Mutating a minibinder against a DUF3127 domain-containing protein

The target is a DUF3127 domain-containing protein with the sequence: MALSVKGKVDQILKPESGVSRAGKEWSKQEFVIETDEQYPRKVCFTLFGDKVDLVKGLSAGEEVDVSFNLESREYNGRWFHNINAWKIDKVSADGNLPEPPPEFGMDDIPPEPSEDSAGDLPF

The starting binder is: DESDENLLYYAVEYFIQYGEFPFSKRELRELARDRRVRERVFRRFRRRYGEFARAYFEMFLEALQ

Modelled complex:
């Protein structure tokens, strides 16, 4: 079951990177969105390693849909919660996909009969 | 040094987020043996995470053992 949240990029923080003693590269970058809800909220995501590539090409002010996982871990009777982003989709600034503009079939075509169109299951 | 501090700090944050280590346990144990490095990382964590910093750091160190 996929979780996602739509919002506007509030800020993209400075990337950090380095190399371990064994020669392994590491990278980290945070970004913040403001959610597209009745009561907007800020959500900060931290990206590690290859996931830093998710914010390449993003700018503050862009509308996005961020896919994430929720996970909690327990330590000494306390619960700690994480929001793990794994995909970022841009939402077009014009908001339109190249679809036929009017769903002109909707106005000119009567609804199909619903009863015999077997829904997902024939009952 | 600063490189070691950054490595350990990154590894703790990575572990908090994924429950996994980004580098080998051997390398991380060597970094964590240095008391100065641990103290500097903990201070950075406290500035960022406040009252939760100790729990996060202890969770990481316990998992590293």
């Amino acid at each position: 079951m996929a979780l996602s949240v739509k919002g506007k990029v509030d800020q993209i923080l400075k990337p950090e990177s380095g190399v371990s003693r064994a020669g392994k590269e590491w990278s980290k970058q945070e970004f913040v969105i403001e959610t597209d809800e009745q009561y907007p909220r800020k959500v900060c995501f931290t990206l590690f390693g290859d996931k830093v590539d998710l914010v390449k090409g993003l700018s503050a002010g862009e509308e996005v849909d961020v896919s994430f996982n929720l996970e909690s871990r327990e330590y000494n009777g306390r619960w700690f919660h994480n929001i793990n982003a794994w995909k970022i989709d841009k939402v077009s600034a014009d908001g339109n996909l190249p679809e036929p503009p009017p769903e002109f079939g909707m106005d000119d075509i009567p609804p199909e009969p619903s009863e015999d169109s077997a829904g997902d299951l024939p009952f | 040094d600063e490189s070691d501090e950054n490595l350990l700090y990154y590894a703790v944050e990575y572990f908090i987020q994924y429950g996994e280590f980004p580098f080998s346990k051997r390398e991380l144990r060597e970094l964590a043996r240095d008391r100065r490095v641990r103290e500097r990382v903990f201070r950075r964590f406290r500035r960022r995470y406040g009252e939760f910093a100790r729990a996060y750091f202890e969770m990481f160190l316990e998992a590293l053992q």

All effects on binding are estimated from computed structures, and neither has been tested by experiment.

1. Q: What does Glu13Leu/Gln17Met/Phe23Tyr do to the starting binder, the first parent? Glu13 forms a salt bridge with target Lys28, Gln17 hydrogen-bonds to the target's Thr46 backbone, and both touch target Phe48. Phe23 rests on target Ser20, Lys24 and Trp26. A: The variant ranks far lower. It has no reliably modeled placement, so contacts cannot show which mutation is responsible.

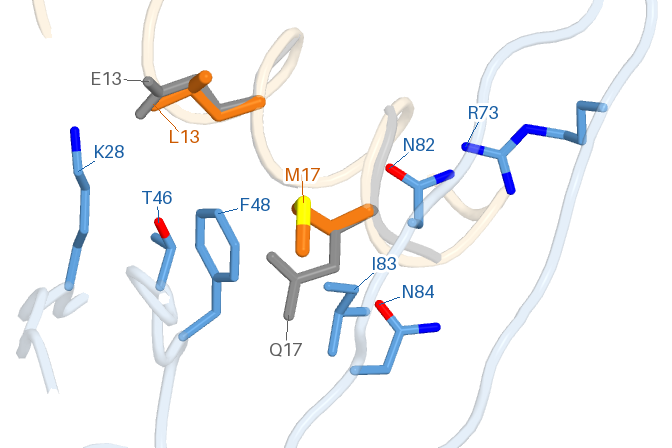
Gln17Met and Glu13Leu near target Lys28, Thr46 and Phe48, with old side chains gray, new ones orange and target residues blue. Each close-up shows one of several predicted models, with close polar atoms joined by dashes; the text follows the consensus of the predictions, so the two can differ.

2. Q: How does Asp4Glu/Tyr10Gln/Glu27Ser fare? Asp4 pairs with target Arg21, whose backbone hydrogen-bonds to binder Glu27. Tyr10 lies against target Trp26, Lys28 and Phe48. A: It comes out far behind in the prediction, with its position on the target uncertain. Losing a ring that touches two aromatic residues is a plausible cause, though not an isolated one.

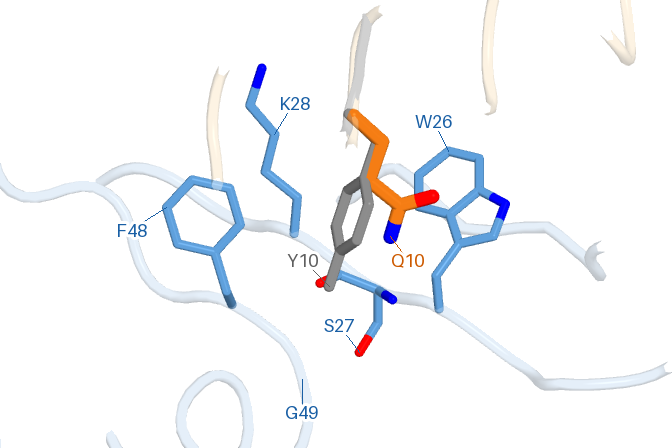
Tyr10Gln beside target Trp26, Lys28 and Phe48.

3. Q: What follows from Ile16Val/Glu27Asp/Glu62Arg? The Ile16 backbone hydrogen-bonds to target Arg73 and Asn82, Glu27 to the target's Arg21 backbone, and Glu62 to target Tyr75. A: This variant ranks lower. Val16 keeps the backbone bonds, but Asp27 switches to a salt bridge with target Lys24, which loses its bond to binder Pro22. Arg62 only grazes Tyr75. The new charge pair may not repay the lost hydrogen bonds.

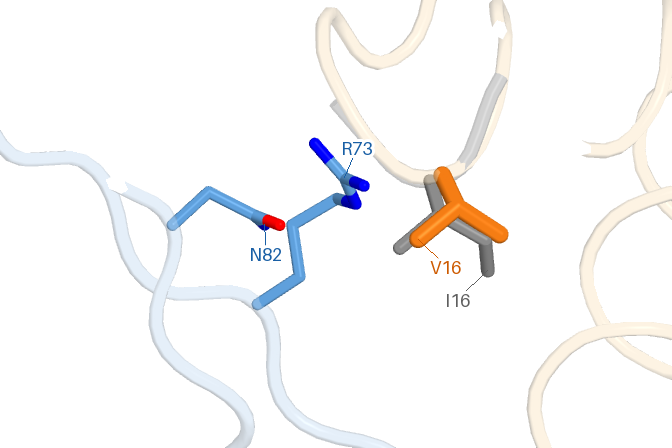
Ile16Val with target Arg73 and Asn82.

4. Q: Where does Asp4Leu/Gln17Leu/Tyr18His rank? Asp4 pairs with target Arg21, Gln17 contacts target Thr46, Phe48 and Asn84, and Tyr18 also leans on Phe48. A: It ranks far lower than the parent, and no dependable pose emerges. Leucine can supply neither a salt bridge nor a side-chain hydrogen bond, which may contribute.

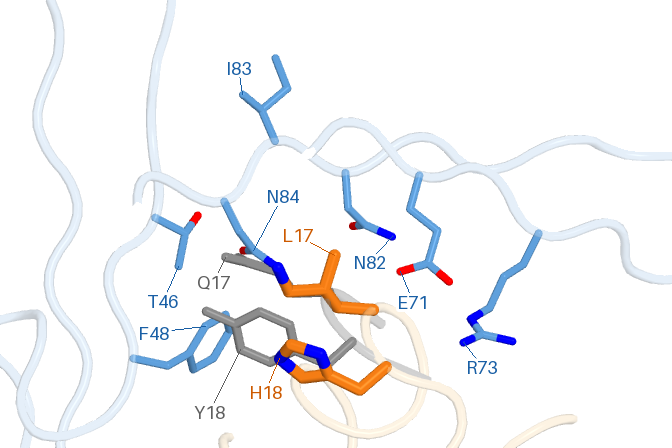
Gln17Leu and Tyr18His near target Thr46, Phe48 and Asn84.

5. Q: What happens with Asn6Glu/Glu13Arg/Glu58Val? Asn6 brushes target Trp26, Glu13 pairs with target Lys28, and Glu58 sits against target Tyr75. A: The prediction puts it far behind. The modeled arrangement is unreliable, so repulsion between the new Arg13 and target Lys28 is only a possibility.

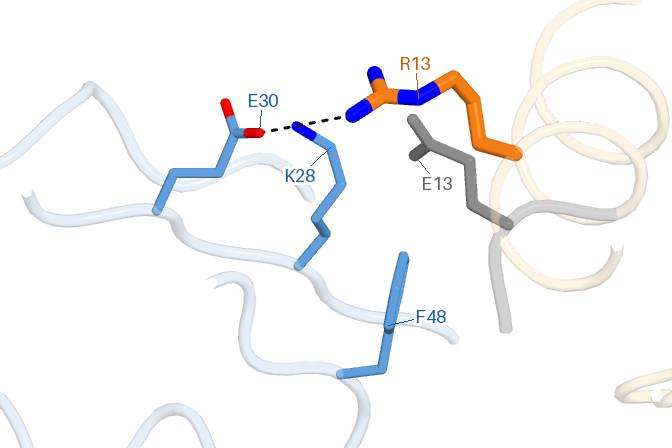
Glu13Arg with target Lys28, Glu30 and Phe48.

6. Q: How does Asp4Ser/Leu7Val/Gln17Asp compare? Asp4 bridges to target Arg21, Leu7 touches target Ser20, and Gln17 reaches the target's Thr46 backbone. A: It ranks lower, without a trustworthy pose. All three side chains become smaller and may fall short of their partners.

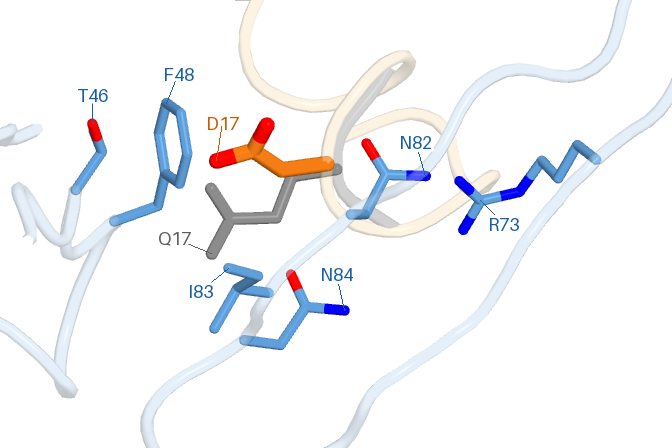
Gln17Asp near target Thr46, Phe48 and Asn84.

7. Q: What does Tyr18Glu do alone? Tyr18, in the binder's first helix, lies against target Phe48. A: The variant ranks higher and becomes the parent. Glu18 still touches Phe48, so that contact does not require a ring. No new bond explains the gain, although a negative charge may suit the nearby target Lys51 and Arg73.

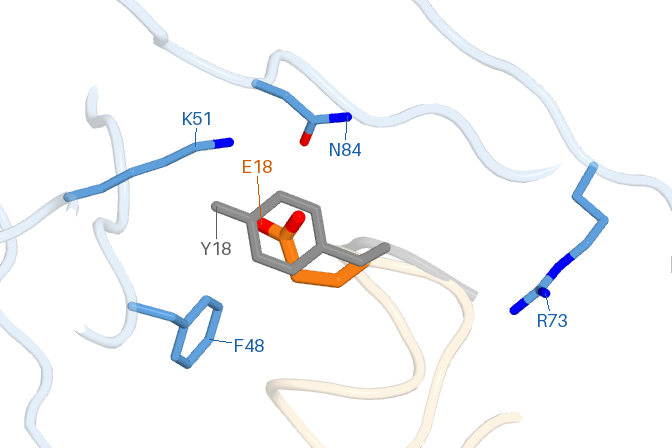
Tyr18Glu with target Phe48, Lys51 and Arg73.

8. Q: How does Asn6Arg/Leu7Glu/Glu13Val fare? Along the first helix, Asn6 skims target Trp26, Leu7 touches target Ser20 and Trp26, and Glu13 pairs with target Lys28 while touching Phe48. A: It comes out ahead in the prediction, and all three mutations carry forward. Arg6 lies on Trp26 and hydrogen-bonds to the target's Ser17 backbone, while Glu7 bonds to the target's Arg21 backbone. Val13 keeps the Phe48 contact but gives up the salt bridge. Elsewhere, binder Glu27 and Leu31 settle against Arg21, and binder Arg44 pairs with target Glu16. This broader hold on the target's strand and loop probably outweighs the lost bridge.

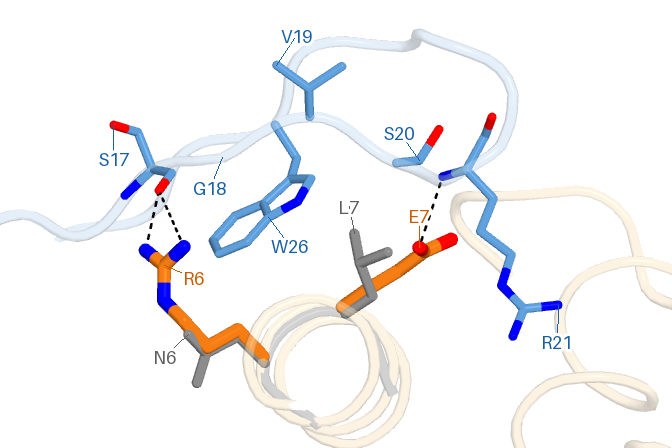
Leu7Glu and Asn6Arg beside target Ser17, Ser20, Arg21 and Trp26.

9. Q: What is the effect of Phe23Asn? Phe23 extends from a binder loop onto target Ser20, Lys24 and Trp26. A: This single mutation ranks far lower and leaves the binder's placement in doubt. A small polar amide probably cannot replace the broad nonpolar face that phenylalanine offers to the tryptophan and the lysine's carbon chain.

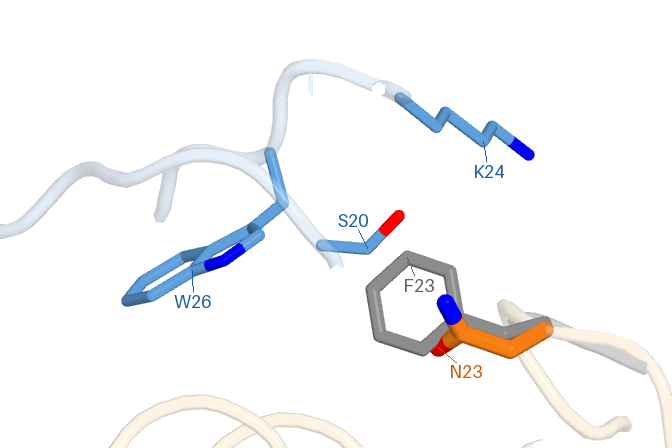
Phe23Asn with target Ser20, Lys24 and Trp26.

10. Q: Where does Tyr10Phe/Leu31Ile/Glu39Arg land? Tyr10 contacts target Trp26, Ser27, Lys28 and Phe48. Leu31, in the second helix, touches target Arg21, and Glu39, in the third, has no lasting target contact. A: It ranks higher and is the new parent. Phe10 keeps all those partners except Ser27, Ile31 stays on Arg21, and Arg39 still has none. Binder Glu62 adds packing against target Tyr75. Dropping the hydroxyl may suit the largely nonpolar surroundings of position 10, but the contacts change little and no one mutation can take the credit.

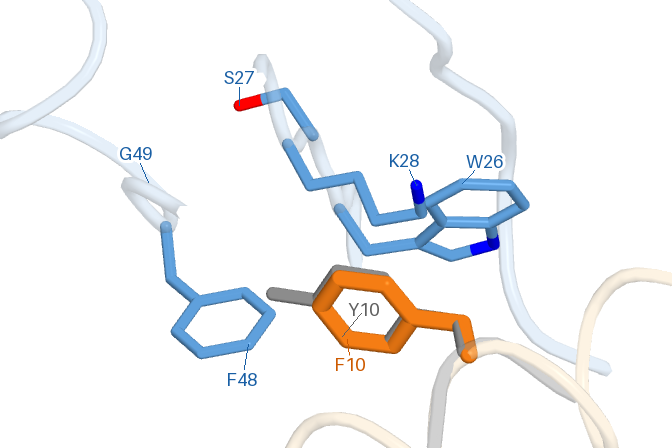
Tyr10Phe among target Trp26, Ser27, Lys28 and Phe48.

11. Q: What comes of Ser3Thr/Arg6Glu/Ala55Leu? Ser3 grazes target Val19, Arg6 engages the target's Ser17 backbone and Trp26, and Ala55 touches target Arg78. A: The variant falls behind in the prediction. Thr3 and Leu55 keep the same neighbors, while Glu6 stays on Trp26 but loses the Ser17 bond. That may be the cost, since glutamate cannot donate a hydrogen bond as arginine does.

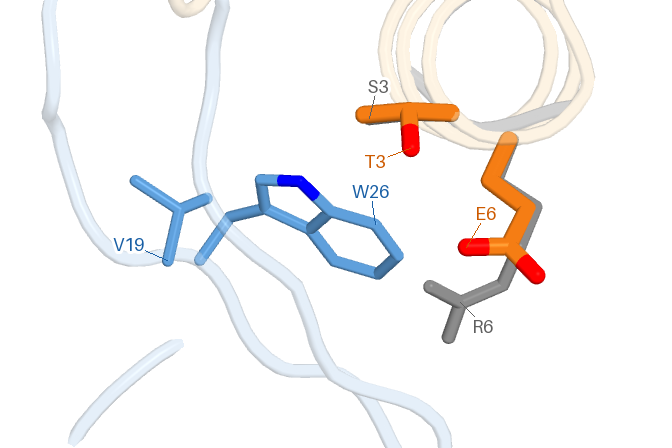
Arg6Glu and Ser3Thr near target Val19 and Trp26.

12. Q: How does Glu18Leu/Phe23Trp/Ile31Gln compare? Glu18 touches target Phe48, Phe23 covers target Ser20, Lys24 and Trp26, and Ile31 rests on target Arg21. A: It ranks far lower. Leu18 keeps its contact, but Trp23 loses Lys24 and Gln31 hardly reaches Arg21. Binder Glu7 and Gln17 also lose their bonds to the backbone of target Arg21 and Thr46. The larger ring might disturb the fit, though the other mutations could share the blame.

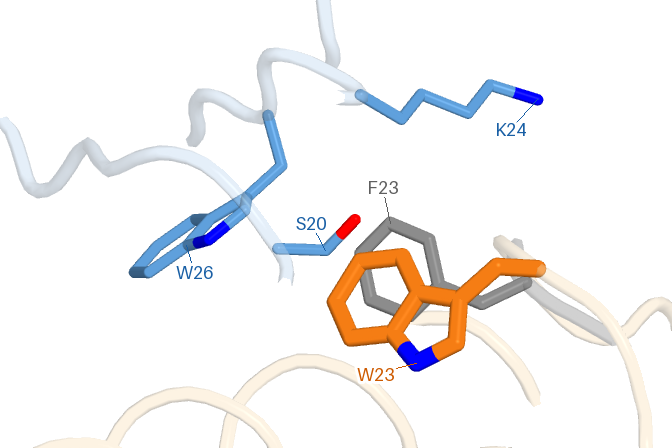
Phe23Trp beside target Ser20, Lys24 and Trp26.

13. Q: What does Tyr9Asp/Phe10Trp/Val13Asp do? Tyr9 brushes target Lys28, Phe10 meets target Trp26, Lys28 and Phe48, and Val13 also touches Phe48. A: The variant ranks lower. Trp10 gains a bond to the target's Ser27 backbone and Asp13 restores the Lys28 salt bridge, but Asp9 makes no stable contact. Binder Glu18 leaves Phe48, and binder Arg48 comes close to the similarly charged Lys28. These costs may exceed the value of the added polar contacts.

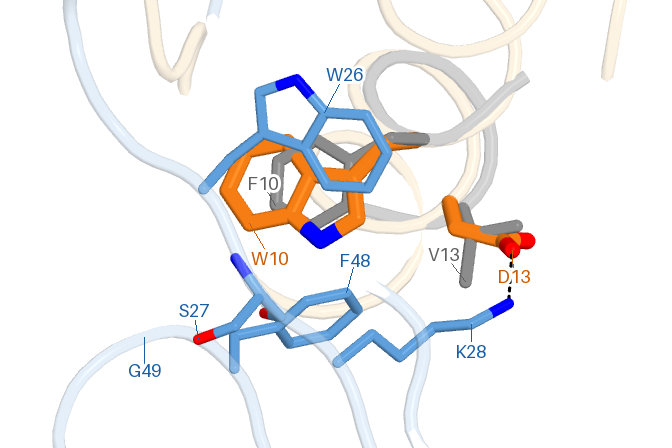
Phe10Trp and Val13Asp with target Trp26, Ser27, Lys28 and Phe48.

14. Q: How does Arg6Asn/Ile31Met/Glu62Asp fare? Arg6 bonds to the target's Ser17 backbone, Ile31 touches target Arg21, and Glu62, in the fourth helix, hydrogen-bonds to target Tyr75. A: It comes out behind in the prediction. Met31 stays on Arg21, while Asn6 and Asp62 keep their packing but lose those hydrogen bonds, plausibly because they are too short.

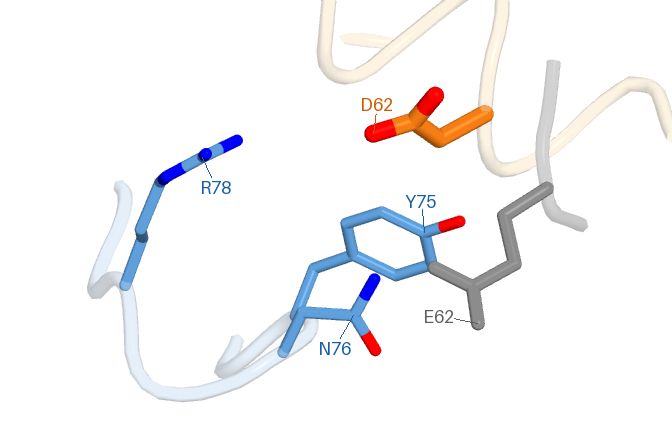
Glu62Asp near target Tyr75, Asn76 and Arg78.

15. Q: What happens with Phe10Tyr/Glu27His/Ile31Trp? Phe10 sits against target Trp26, Lys28 and Phe48. Glu27 bonds to the backbone of target Arg21 and Ala22, and Ile31 leans on Arg21. A: This combination ranks far lower. Tyr10 and Trp31 keep the same partners, but His27 has no persistent contact. Losing a carboxylate suited to the backbone NH groups of the target loop is a likely contributor.

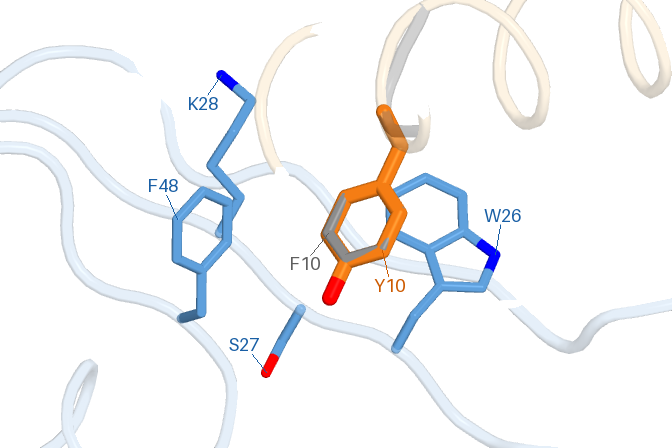
Phe10Tyr among target Trp26, Lys28 and Phe48.

16. Q: Where does Phe10Ile/Glu18Tyr/Arg48Lys rank? Phe10 spans target Trp26, Lys28 and Phe48, Glu18 also touches Phe48, and binder Arg48 pairs with target Glu30. A: It ranks lower, and the binder shifts on the target. Ile10 loses Phe48, Tyr18 adds target Asn84, and Lys48 keeps the salt bridge. Contacts from binder Ile16, Gln17 and Tyr56 to target Asn82, Arg73 and Phe80, respectively, disappear. Isoleucine may be too short to span both target rings, and the variant also undoes the favorable Tyr18Glu.

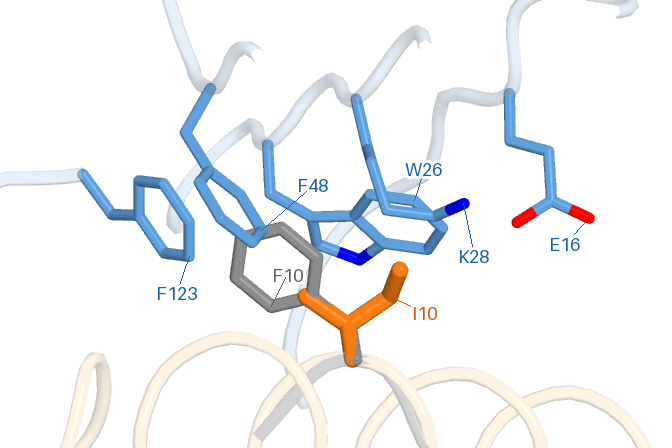
Phe10Ile with target Trp26, Lys28 and Phe48.

17. Q: What follows from Arg6Tyr/Glu7Tyr/Arg48Lys? Arg6 and Glu7 bond to the backbone of target Ser17 and Arg21, and Arg48 pairs with target Glu30. A: The variant comes out far behind, with no convincing modeled pose. Two bulky rings may fit poorly where flexible, charged side chains reach the target backbone.

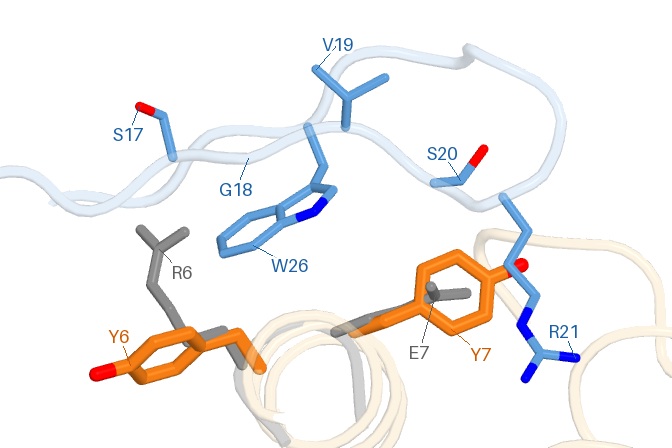
Glu7Tyr and Arg6Tyr beside target Ser17, Ser20, Arg21 and Trp26.

18. Q: What does Arg48Lys do alone? Arg48, in the binder's third helix, forms a salt bridge with target Glu30. A: It ranks about level with the parent, which is kept. Lys48 preserves the bridge, although it sits near the positive target Lys28. Either basic residue seems to serve, which suggests that the other mutations account for the losses in variants 16 and 17.

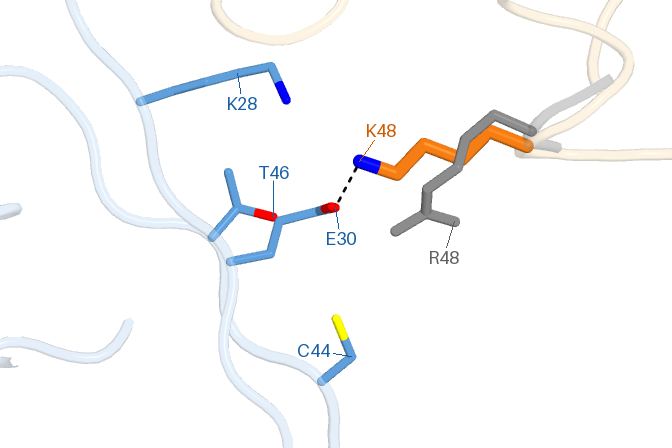
Arg48Lys with target Lys28 and Glu30.

19. Q: How does Asp4Tyr/Val13Tyr/Glu62Val compare? Asp4 pairs with target Arg21, Val13 touches target Phe48, and Glu62 bonds to target Tyr75. A: It ranks far lower. Tyr4 trades the salt bridge for packing, and Val62 loses hold of Tyr75. Tyr13 gains hydrogen bonds to target Glu30 and Thr46, while binder Gln17 loses its bonds to target Thr46 and Arg73. The large ring may displace Gln17, and the new contacts apparently do not make up for those lost.

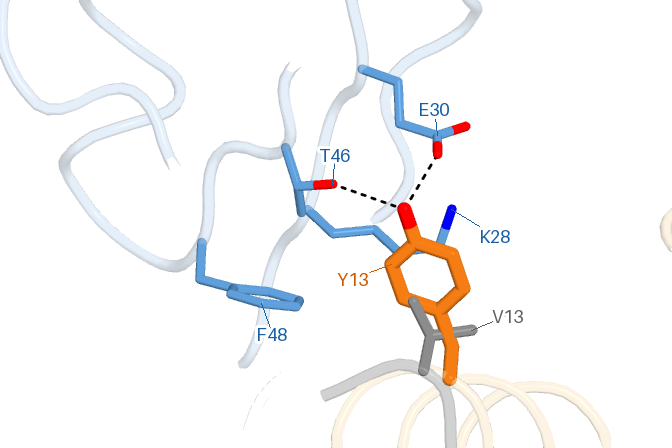
Val13Tyr among target Lys28, Glu30, Thr46 and Phe48.

The best design overall is variant 10, which carries Asn6Arg/Leu7Glu/Tyr10Phe/Glu13Val/Tyr18Glu/Leu31Ile/Glu39Arg. It ranks far higher than the start, and its interface is predicted with confidence. Its sequence is: DESDERELYFAVVYFIQEGEFPFSKRELREIARDRRVRRRVFRRFRRRYGEFARAYFEMFLEALQ

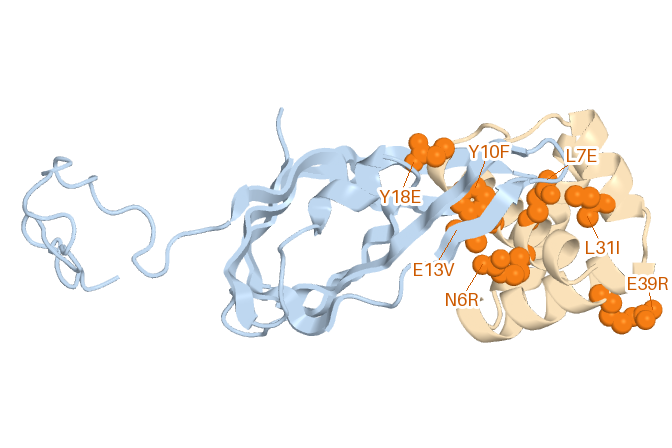
The whole final complex, with the target pale blue, the binder pale orange and side chains that differ from the start as orange spheres.

Against this target, the predictions favor a binder that covers target Trp26 and Phe48 with nonpolar side chains of moderate size. Phenylalanine is preferred at binder positions 10 and 23, with the clearest evidence at 23, where asparagine alone brings a large predicted loss. Around target Phe48, the best design has a compact Val13, retains Tyr14 and Gln17, and uses glutamate at 18, the one gain traced to a single mutation.

Beyond that core, the predictions favor polar side chains long enough to reach their partners: binder Arg6, Glu7, Gln17 and Glu27 for the target backbone, and Glu62 for target Tyr75. Target Arg21 is met by the binder's acidic Asp4 and Glu30 and its nonpolar Ile31, while target Glu30 accepts arginine or lysine at binder position 48. Binder Tyr56 and Met59 cover target Phe80, but no variant tests them.

The predictions disfavor shortening the hydrogen-bonding side chains, removing the rings at binder positions 10 and 23, or adding bulky aromatics at 6, 7, 13, 23 or 31, even when new contacts appear. Most of these preferences come from combined mutations and are therefore tentative for any one position.